Shaping a nanobody against a DUF433 domain-containing protein

The surface that this nanobody covered on its target, a DUF433 domain-containing protein, consisted of helical stretches and neighboring loops, with nonpolar side chains lying beside a cluster of glutamates. All structures and outcomes here were computed, and none was measured.

Target sequence: MARRSCYAEAVEETMTDQSLLERITAQAEIMDGKPVVRGTRLTVPFLLGLLAHGATVDEILEEYEGLTREDIQACLLFASRSLEQTSFLPSVREAI

Starting nanobody sequence: QVQLVESGGGLVQVGGSLRLSCVVSGSHFSLLVVGWYRQAPGKRREMVADIDPFGNTDYAGSVKGRFTISRDNAKKTSYLQMNNVKPEDTGVYYCRLDSDNDYWGQGTQVTVSS

Modelled complex:
């Protein structure tokens, strides 16, 4: 049986993506408007930085009990969608 | 069971140096922001320095250039190197792990004498 997305699949790519992106919020009052996981002060760059430095999802969830696996997935999706909207030339100093 | 134990406090002369240590157990230390705070008698606890998992540091203006925070993830330990200490640096120094549960140590006394 199709989930709630069955009526929207022709219009949207997936209801799962939309549901995940709703977990990320940016409000001026919280971390100066940086994207955070809803209900926390944990920024998307911070959590992705942990992953980039070798943390597993399970280790992150163990230390940050307010998070779910879906919150980490939401961070990844948010970053992916942000990159789709921006053309990047690799920075010689940081990206290399 | 997360535990934080500060050590290295004591009496130090004005202009002297002291190194504080905070040993952490029961956590994935390398994933957490570690901070040092201090409190003088009758005053509010104030931030002194913190260091994130990536090595980025931030300092209170009153200690910038004199104190250095560092971490050794293999030993689950943070250090606060206090150089050129002033009487205003007197207080109880606490380490803190910034997580959902916000863990604090019991503190170590630093007393700066003239």
């Amino acid at each position: 049986m199709a989930r709630r997305s069955c009526y929207a699949e022709a219009v949207e790519e997936t209801m799962t993506d939309q549901s995940l992106l709703e977990r990320i919020t940016a409000q001026a009052e919280i971390m100066d408007g940086k994207p955070v996981v809803r209900g926390t002060r944990l920024t998307v760059p911070f959590l992705l930085g942990l992953l980039a430095h070798g943390a597993t999802v399970d280790e992150i969830l163990e230390e940050y009990e307010g998070l779910t696996r879906e919150d980490i997935q939401a961070c990844l999706l948010f970053a992916s969608r942000s990159l789709e909207q921006t053309s990047f030339l690799p920075s010689v100093r940081e990206a290399i | 069971q997360v535990q934080l134990v500060e050590s290295g406090g004591g009496l130090v002369q004005v202009g002297g140096s002291l190194r504080l240590s905070c040993v952490v157990s029961g956590s994935h230390f390398s994933l957490l922001v570690v901070g040092w705070y201090r409190q003088a008698p009758g005053k509010r606890r104030e931030m002194v320095a913190d260091i994130d998992p990536f090595g980025n540091t931030d300092y209170a203006g009153s200690v910038k250039g004199r104190f250095t925070i560092s971490r050794d993830n293999a030993k689950k330990t943070s250090y606060l190197q206090m150089n050129n200490v002033k009487p205003e640096d007197t207080g109880v120094y606490y380490c803190r792990l910034d997580s959902d549960n916000d863990y604090w140590g019991q503190g170590t006394q630093v007393t700066v004498s003239s």

Residues are numbered sequentially along each chain, without an antibody numbering scheme. In the starting model, the binder's H28, L31 and L32 in CDR1 met the target's acidic stretch from E59 to E63 and the adjacent Y64. The binder's V33 (CDR1), P53 and F54 (CDR2) gathered around target F46, while its D100 (CDR3) lay against target Y64 and E65. Each step changed the baseline, meaning the best design so far, and was compared with it.

The first step was H28N in CDR1, and with it in place, predicted binding was about the same as for the baseline. The histidine had rested against target E59, E62 and E63, with a hydrogen bond to E62 and a backbone hydrogen bond to E63. Asparagine kept only the interactions with E63, which suggested that the bond to E62 was dispensable. The change was not kept.

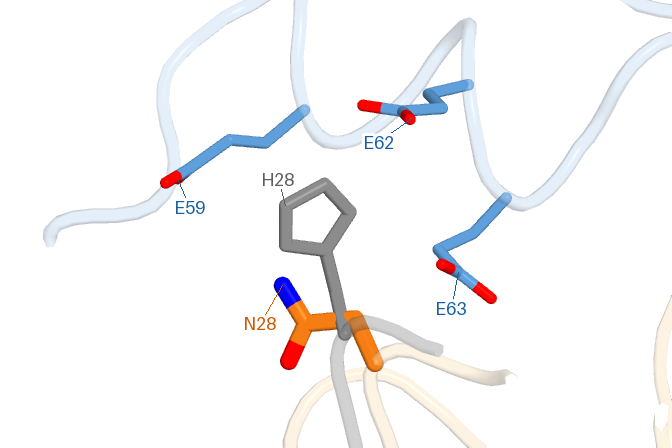
H28N beside target E59, E62 and E63, with the old side chain in gray, the new one in orange and the target's residues in blue. The close-ups each come from a single predicted structure, whose polar contacts are dashed; the text goes by what most predictions agree on, which may be fewer bonds.

Incorporating L32F in CDR1 and P53L in CDR2 was predicted to reduce affinity sharply. The binder's L32 had touched target E63 and Y64, and its P53 had touched F46 and L50. The variant could not be placed reliably on the target. Both replacements were bulkier and may have crowded the interface, but their effects could not be separated.

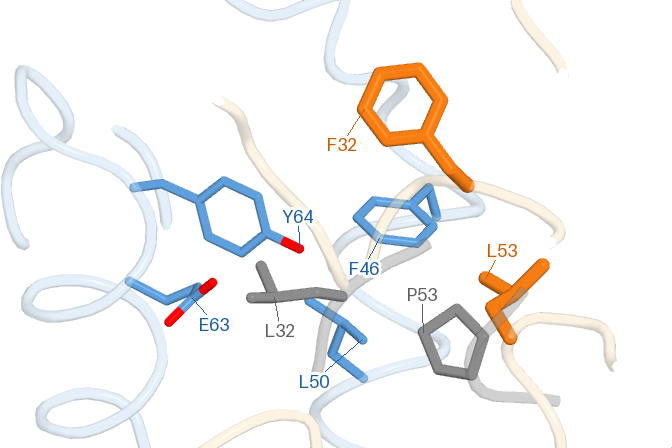
P53L and L32F with target F46, L50, E63 and Y64.

According to the prediction, F54N in CDR2 with D100L in CDR3 made the binder far worse at holding the target. The phenylalanine had covered target F46, G49, L50 and H53, and the aspartate had hydrogen-bonded to the backbone of target E65 and G66. No dependable binding arrangement emerged. The pair removed both an aromatic ring and a hydrogen-bonding group, and either loss might have mattered.

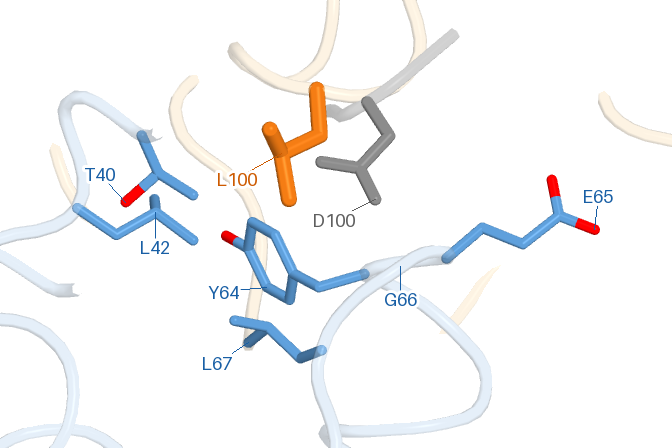
D100L near target L42, Y64, E65 and G66.

Once the binder acquired L31D in CDR1, the modelled complex was much less stable. The leucine had lain against target A55 and E59, with its backbone hydrogen-bonded to Y64. The aspartate variant had no convincing position on the target, plausibly because a negative charge had replaced a nonpolar group next to glutamates.

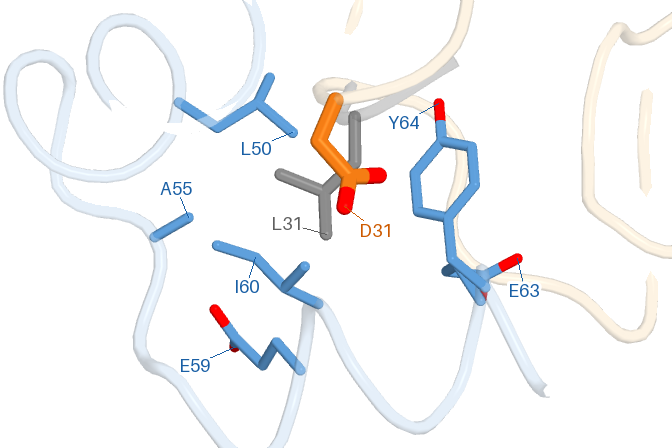
L31D, laid onto the baseline's pose, among target A55, E59, I60, E63 and Y64.

With H28V in CDR1, predicted binding was far weaker than for the baseline, and the model could not settle where the nanobody sat. Like asparagine, valine gave up the histidine's bond to target E62, so that loss alone was an unlikely explanation. Its branched, nonpolar side chain probably suited the surrounding glutamates or the shape of the loop poorly.

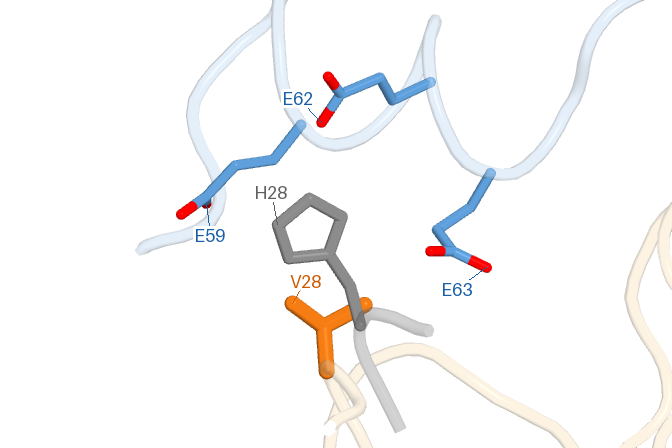
H28V beside target E59, E62 and E63.

Introducing P53A in CDR2 was expected to lower affinity greatly. The proline ring had rested on target F46 and L50, whereas the alanine variant found no reliable fit. Alanine offers less nonpolar surface and restrains the backbone less, so the proline may have both supplied contact and held the neighboring binder residue F54 in position.

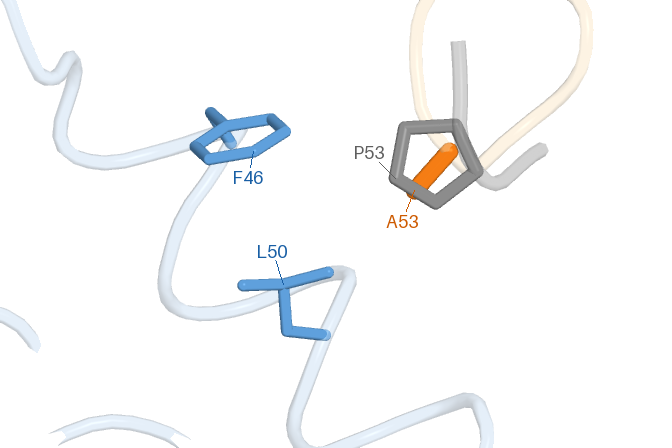
P53A with target F46 and L50.

The next step combined L31D in CDR1 with D98L in CDR3, and the prediction made the binder much poorer at holding the target. The binder's D98 had only grazed target Y64, and the new complex was too uncertain to yield contacts. L31D had done comparable damage alone, so this showed only that D98L did not rescue it.

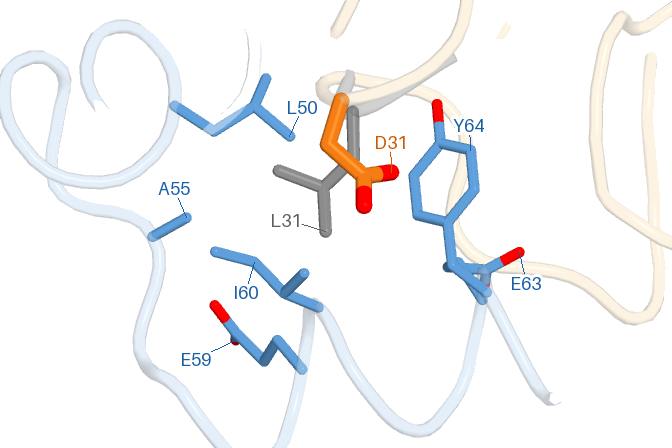
L31D, laid onto the baseline's pose, near target L50, A55, E59, E63 and Y64.

When the binder acquired F54N alone, the computed complex was far less stable and had no well-defined arrangement. A small polar amide presumably could not replace the CDR2 ring over target F46, G49, L50 and H53. This change was enough to account for the earlier result with D100L, leaving the effect of leucine at binder position 100 unknown.

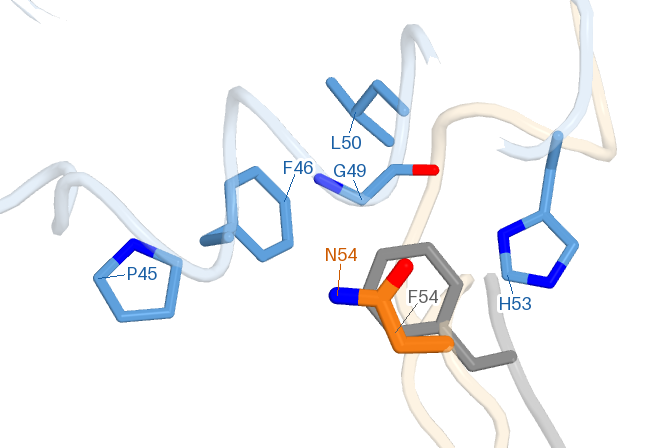
F54N with target F46, G49, L50 and H53.

With H28R in CDR1, modelled binding was about as strong as for the baseline. Arginine replaced the histidine's hydrogen bond to target E62 with salt bridges to E59 and E62, and kept the backbone bond to E63. The cost of ordering and desolvating a long side chain may have offset the attraction. Position 28 thus appeared to accept varied polar residues without rewarding extra charge, and histidine stayed.

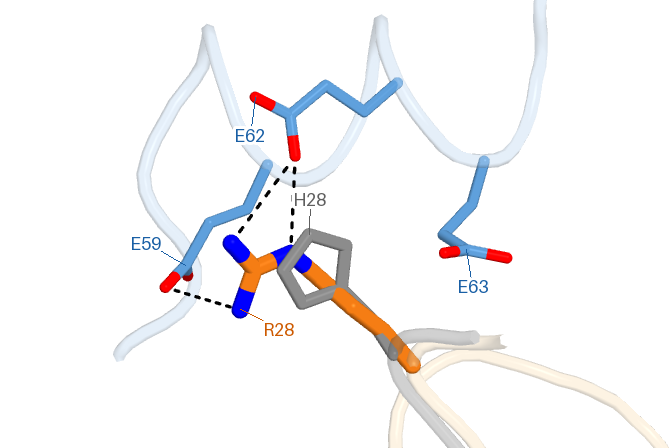
H28R beside target E59, E62 and E63.

Incorporating F54L in CDR2 was predicted to cause a large drop in affinity. Leucine preserved the nonpolar character of the phenylalanine, yet the variant could not be positioned with confidence. Hydrophobicity alone seemed insufficient: the target patch from F46 to H53 probably needed a broad, flat ring, for which the lack of a side chain at G49 could leave room.

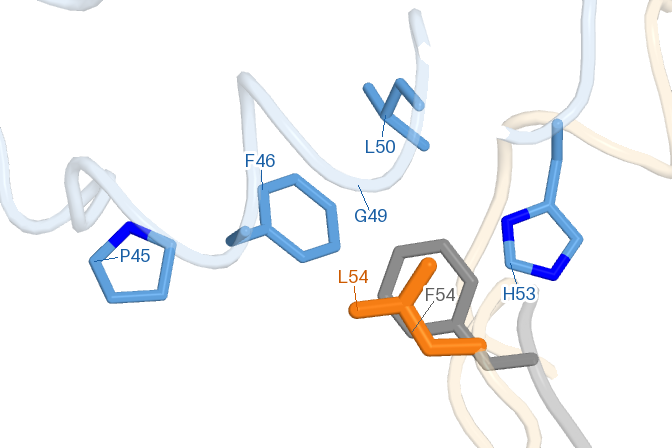
F54L with target P45, F46, G49, L50 and H53.

According to the prediction, S27M in CDR1 with F54V in CDR2 left the binder far less able to hold the target. The serine had only brushed target E63, and the variant gave no trustworthy placement. Loss of the ring over target F46 and L50 was the likelier cause, given the other replacements of F54, although neither change was tested alone.

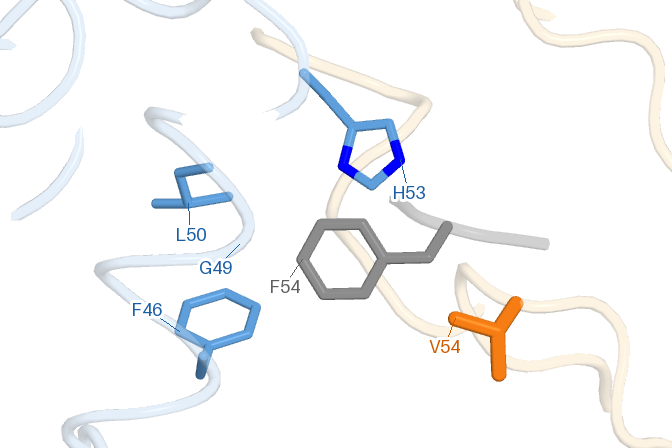
F54V with target F46, G49, L50 and H53.

After the binder acquired D100Y in CDR3, the modelled complex was about as stable as before. Tyrosine lay against target Y64, E65 and G66 but lost the aspartate's hydrogen bonds to the backbone of E65 and G66. Added surface contact apparently balanced the lost bonds, and the baseline remained the starting design.

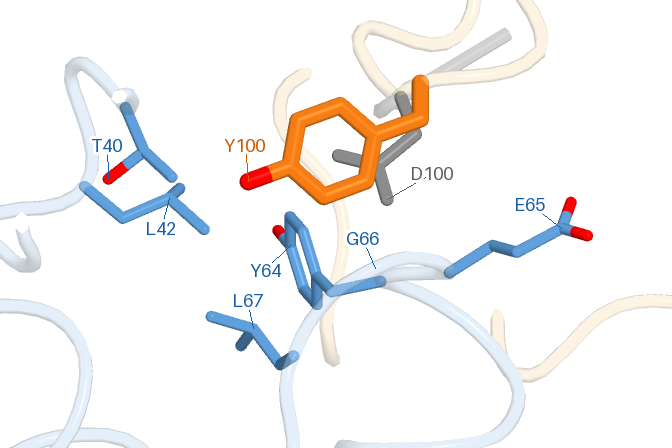
D100Y near target L42, Y64, E65, G66 and L67.

With L32A in CDR1, predicted binding was stronger than for the baseline. The leucine had pressed against target E63 and Y64, which alanine scarcely reached. However, the binder's L31 gained contact with target E63 and its S99 formed a hydrogen bond to that residue, while its V33 lost contact with target F46. Removing bulk may have let CDR1 and CDR3 settle better around E63. L32A was carried into the new baseline.

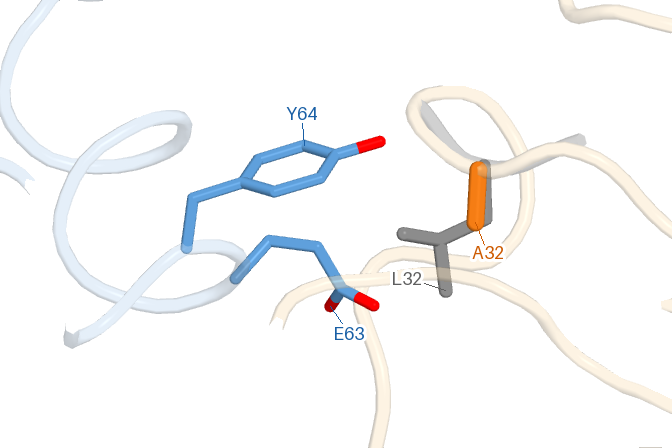
L32A with target E63 and Y64.

Adding F54L in CDR2 and D100E in CDR3 was expected to reduce affinity severely, and no credible bound arrangement was found. Glutamate retained a negative charge at a position already close to target E65. However, F54L had been very damaging by itself on the earlier baseline, so losing the ring over target F46 and L50 could have explained the whole result.

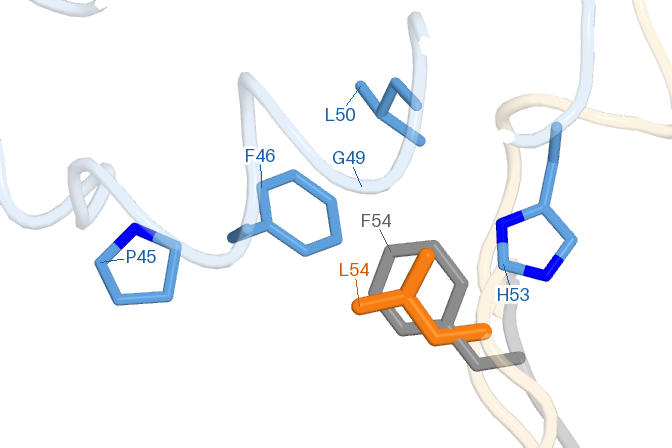
F54L over target F46, G49, L50 and H53.

According to the prediction, L97K with D102S, both in CDR3, made the binder better at holding the target. The leucine had hardly reached target E63, whereas lysine formed a salt bridge with it. Neither residue at binder position 102 made a steady contact. The salt bridge was the visible explanation, but removing a negative charge near an acidic surface might also have helped, and the two were never separated. Both joined the baseline.

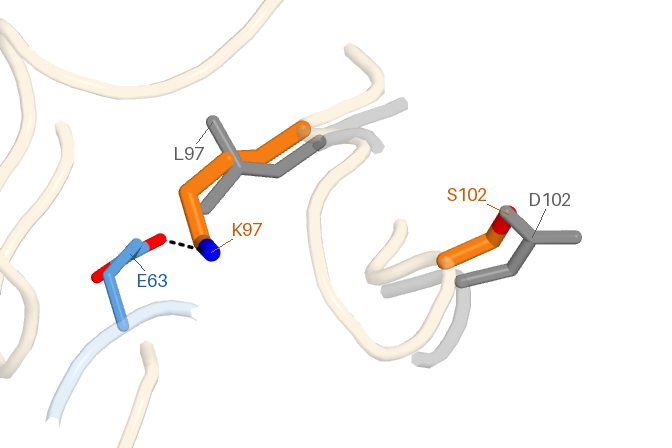
L97K and D102S with target E63.

When the binder acquired S27N in CDR1, the computed complex was less stable. Serine and asparagine each made only glancing contact with target E63, but the neighboring binder residue H28 lost its backbone hydrogen bond to that glutamate. The larger side chain may have shifted the loop, and serine was retained.

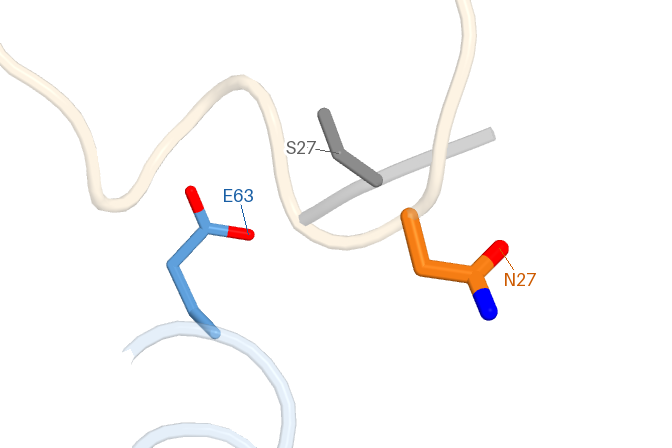
S27N with target E63.

With D100M in CDR3, predicted binding was stronger than for the baseline. The aspartate had touched target Y64 and hydrogen-bonded to the backbone of G66, but had sat near the like charge of E65. Methionine gave up the bond, removed the charge and lay against target L42, Y64, E65 and L67. Tyrosine had also removed the charge, on an earlier baseline and without benefit, so the flexible chain's reach to the target's leucines probably mattered. D100M was carried forward.

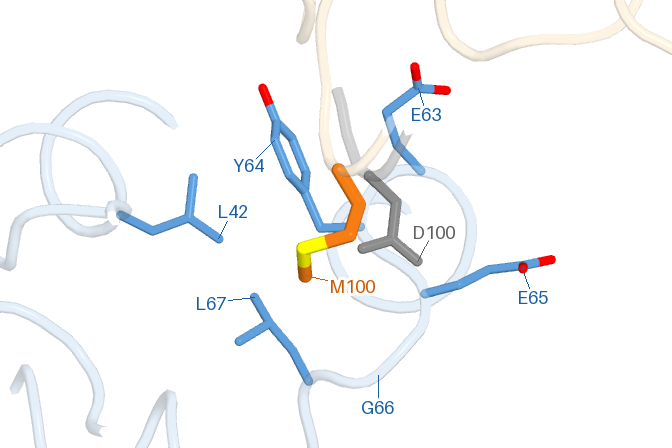
D100M among target L42, Y64, E65, G66 and L67.

Incorporating L31F in CDR1 and P53M in CDR2 was predicted to weaken affinity greatly. The binder's L31 had by then nestled among target A55, E59, I60 and E63, and its P53 still lay on F46 and L50. The variant had no reliable placement. Larger side chains may have overfilled these sites, or the loop may have needed proline's rigidity, but neither change could be singled out.

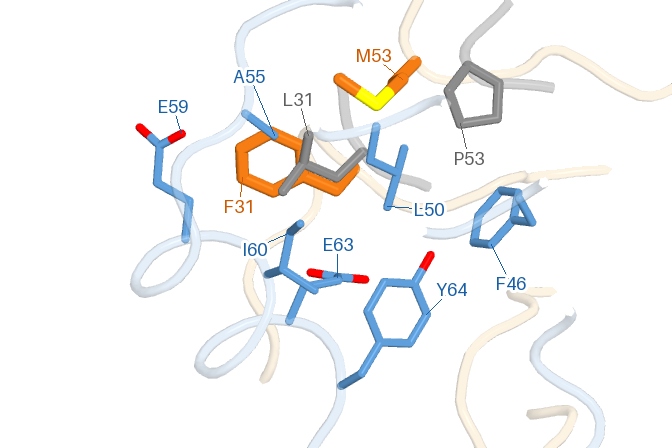
L31F and P53M with target F46, L50, A55, E59, I60 and E63.

The best design overall therefore carried L32A, L97K, D100M and D102S. Its predicted binding was far better than that of the starting nanobody, although the modelled interface, in which binder V33 again touched target F46, was only moderately confident.

Final nanobody sequence: QVQLVESGGGLVQVGGSLRLSCVVSGSHFSLAVVGWYRQAPGKRREMVADIDPFGNTDYAGSVKGRFTISRDNAKKTSYLQMNNVKPEDTGVYYCRKDSMNSYWGQGTQVTVSS

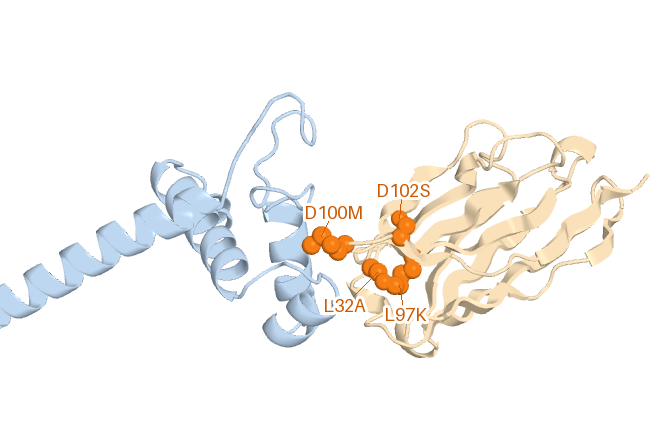
The whole final complex, with the target in pale blue, the binder in pale orange and the side chains that differ from the start as orange spheres.

Against this target, the predictions favored nonpolar contacts on either side of a polar center. The binder's aromatic F54 and compact P53 covered the helical patch around target F46 and L50, and its L31 filled the site by target A55 and I60. At binder position 100, a flexible nonpolar methionine suited the loop surface formed by target L42, Y64 and L67. Target E63 was the polar center, engaged by the binder's K97, S99 and the backbone of H28. Around it, the predictions favored small residues at binder positions 27 and 32 and a polar one at 28, where extra salt bridges brought no gain. The changes they argued against were replacing the ring of F54 with an aliphatic or small polar side chain, giving up P53, placing an acid at 31 or valine at 28, and disturbing the CDR1 backbone bond to target E63.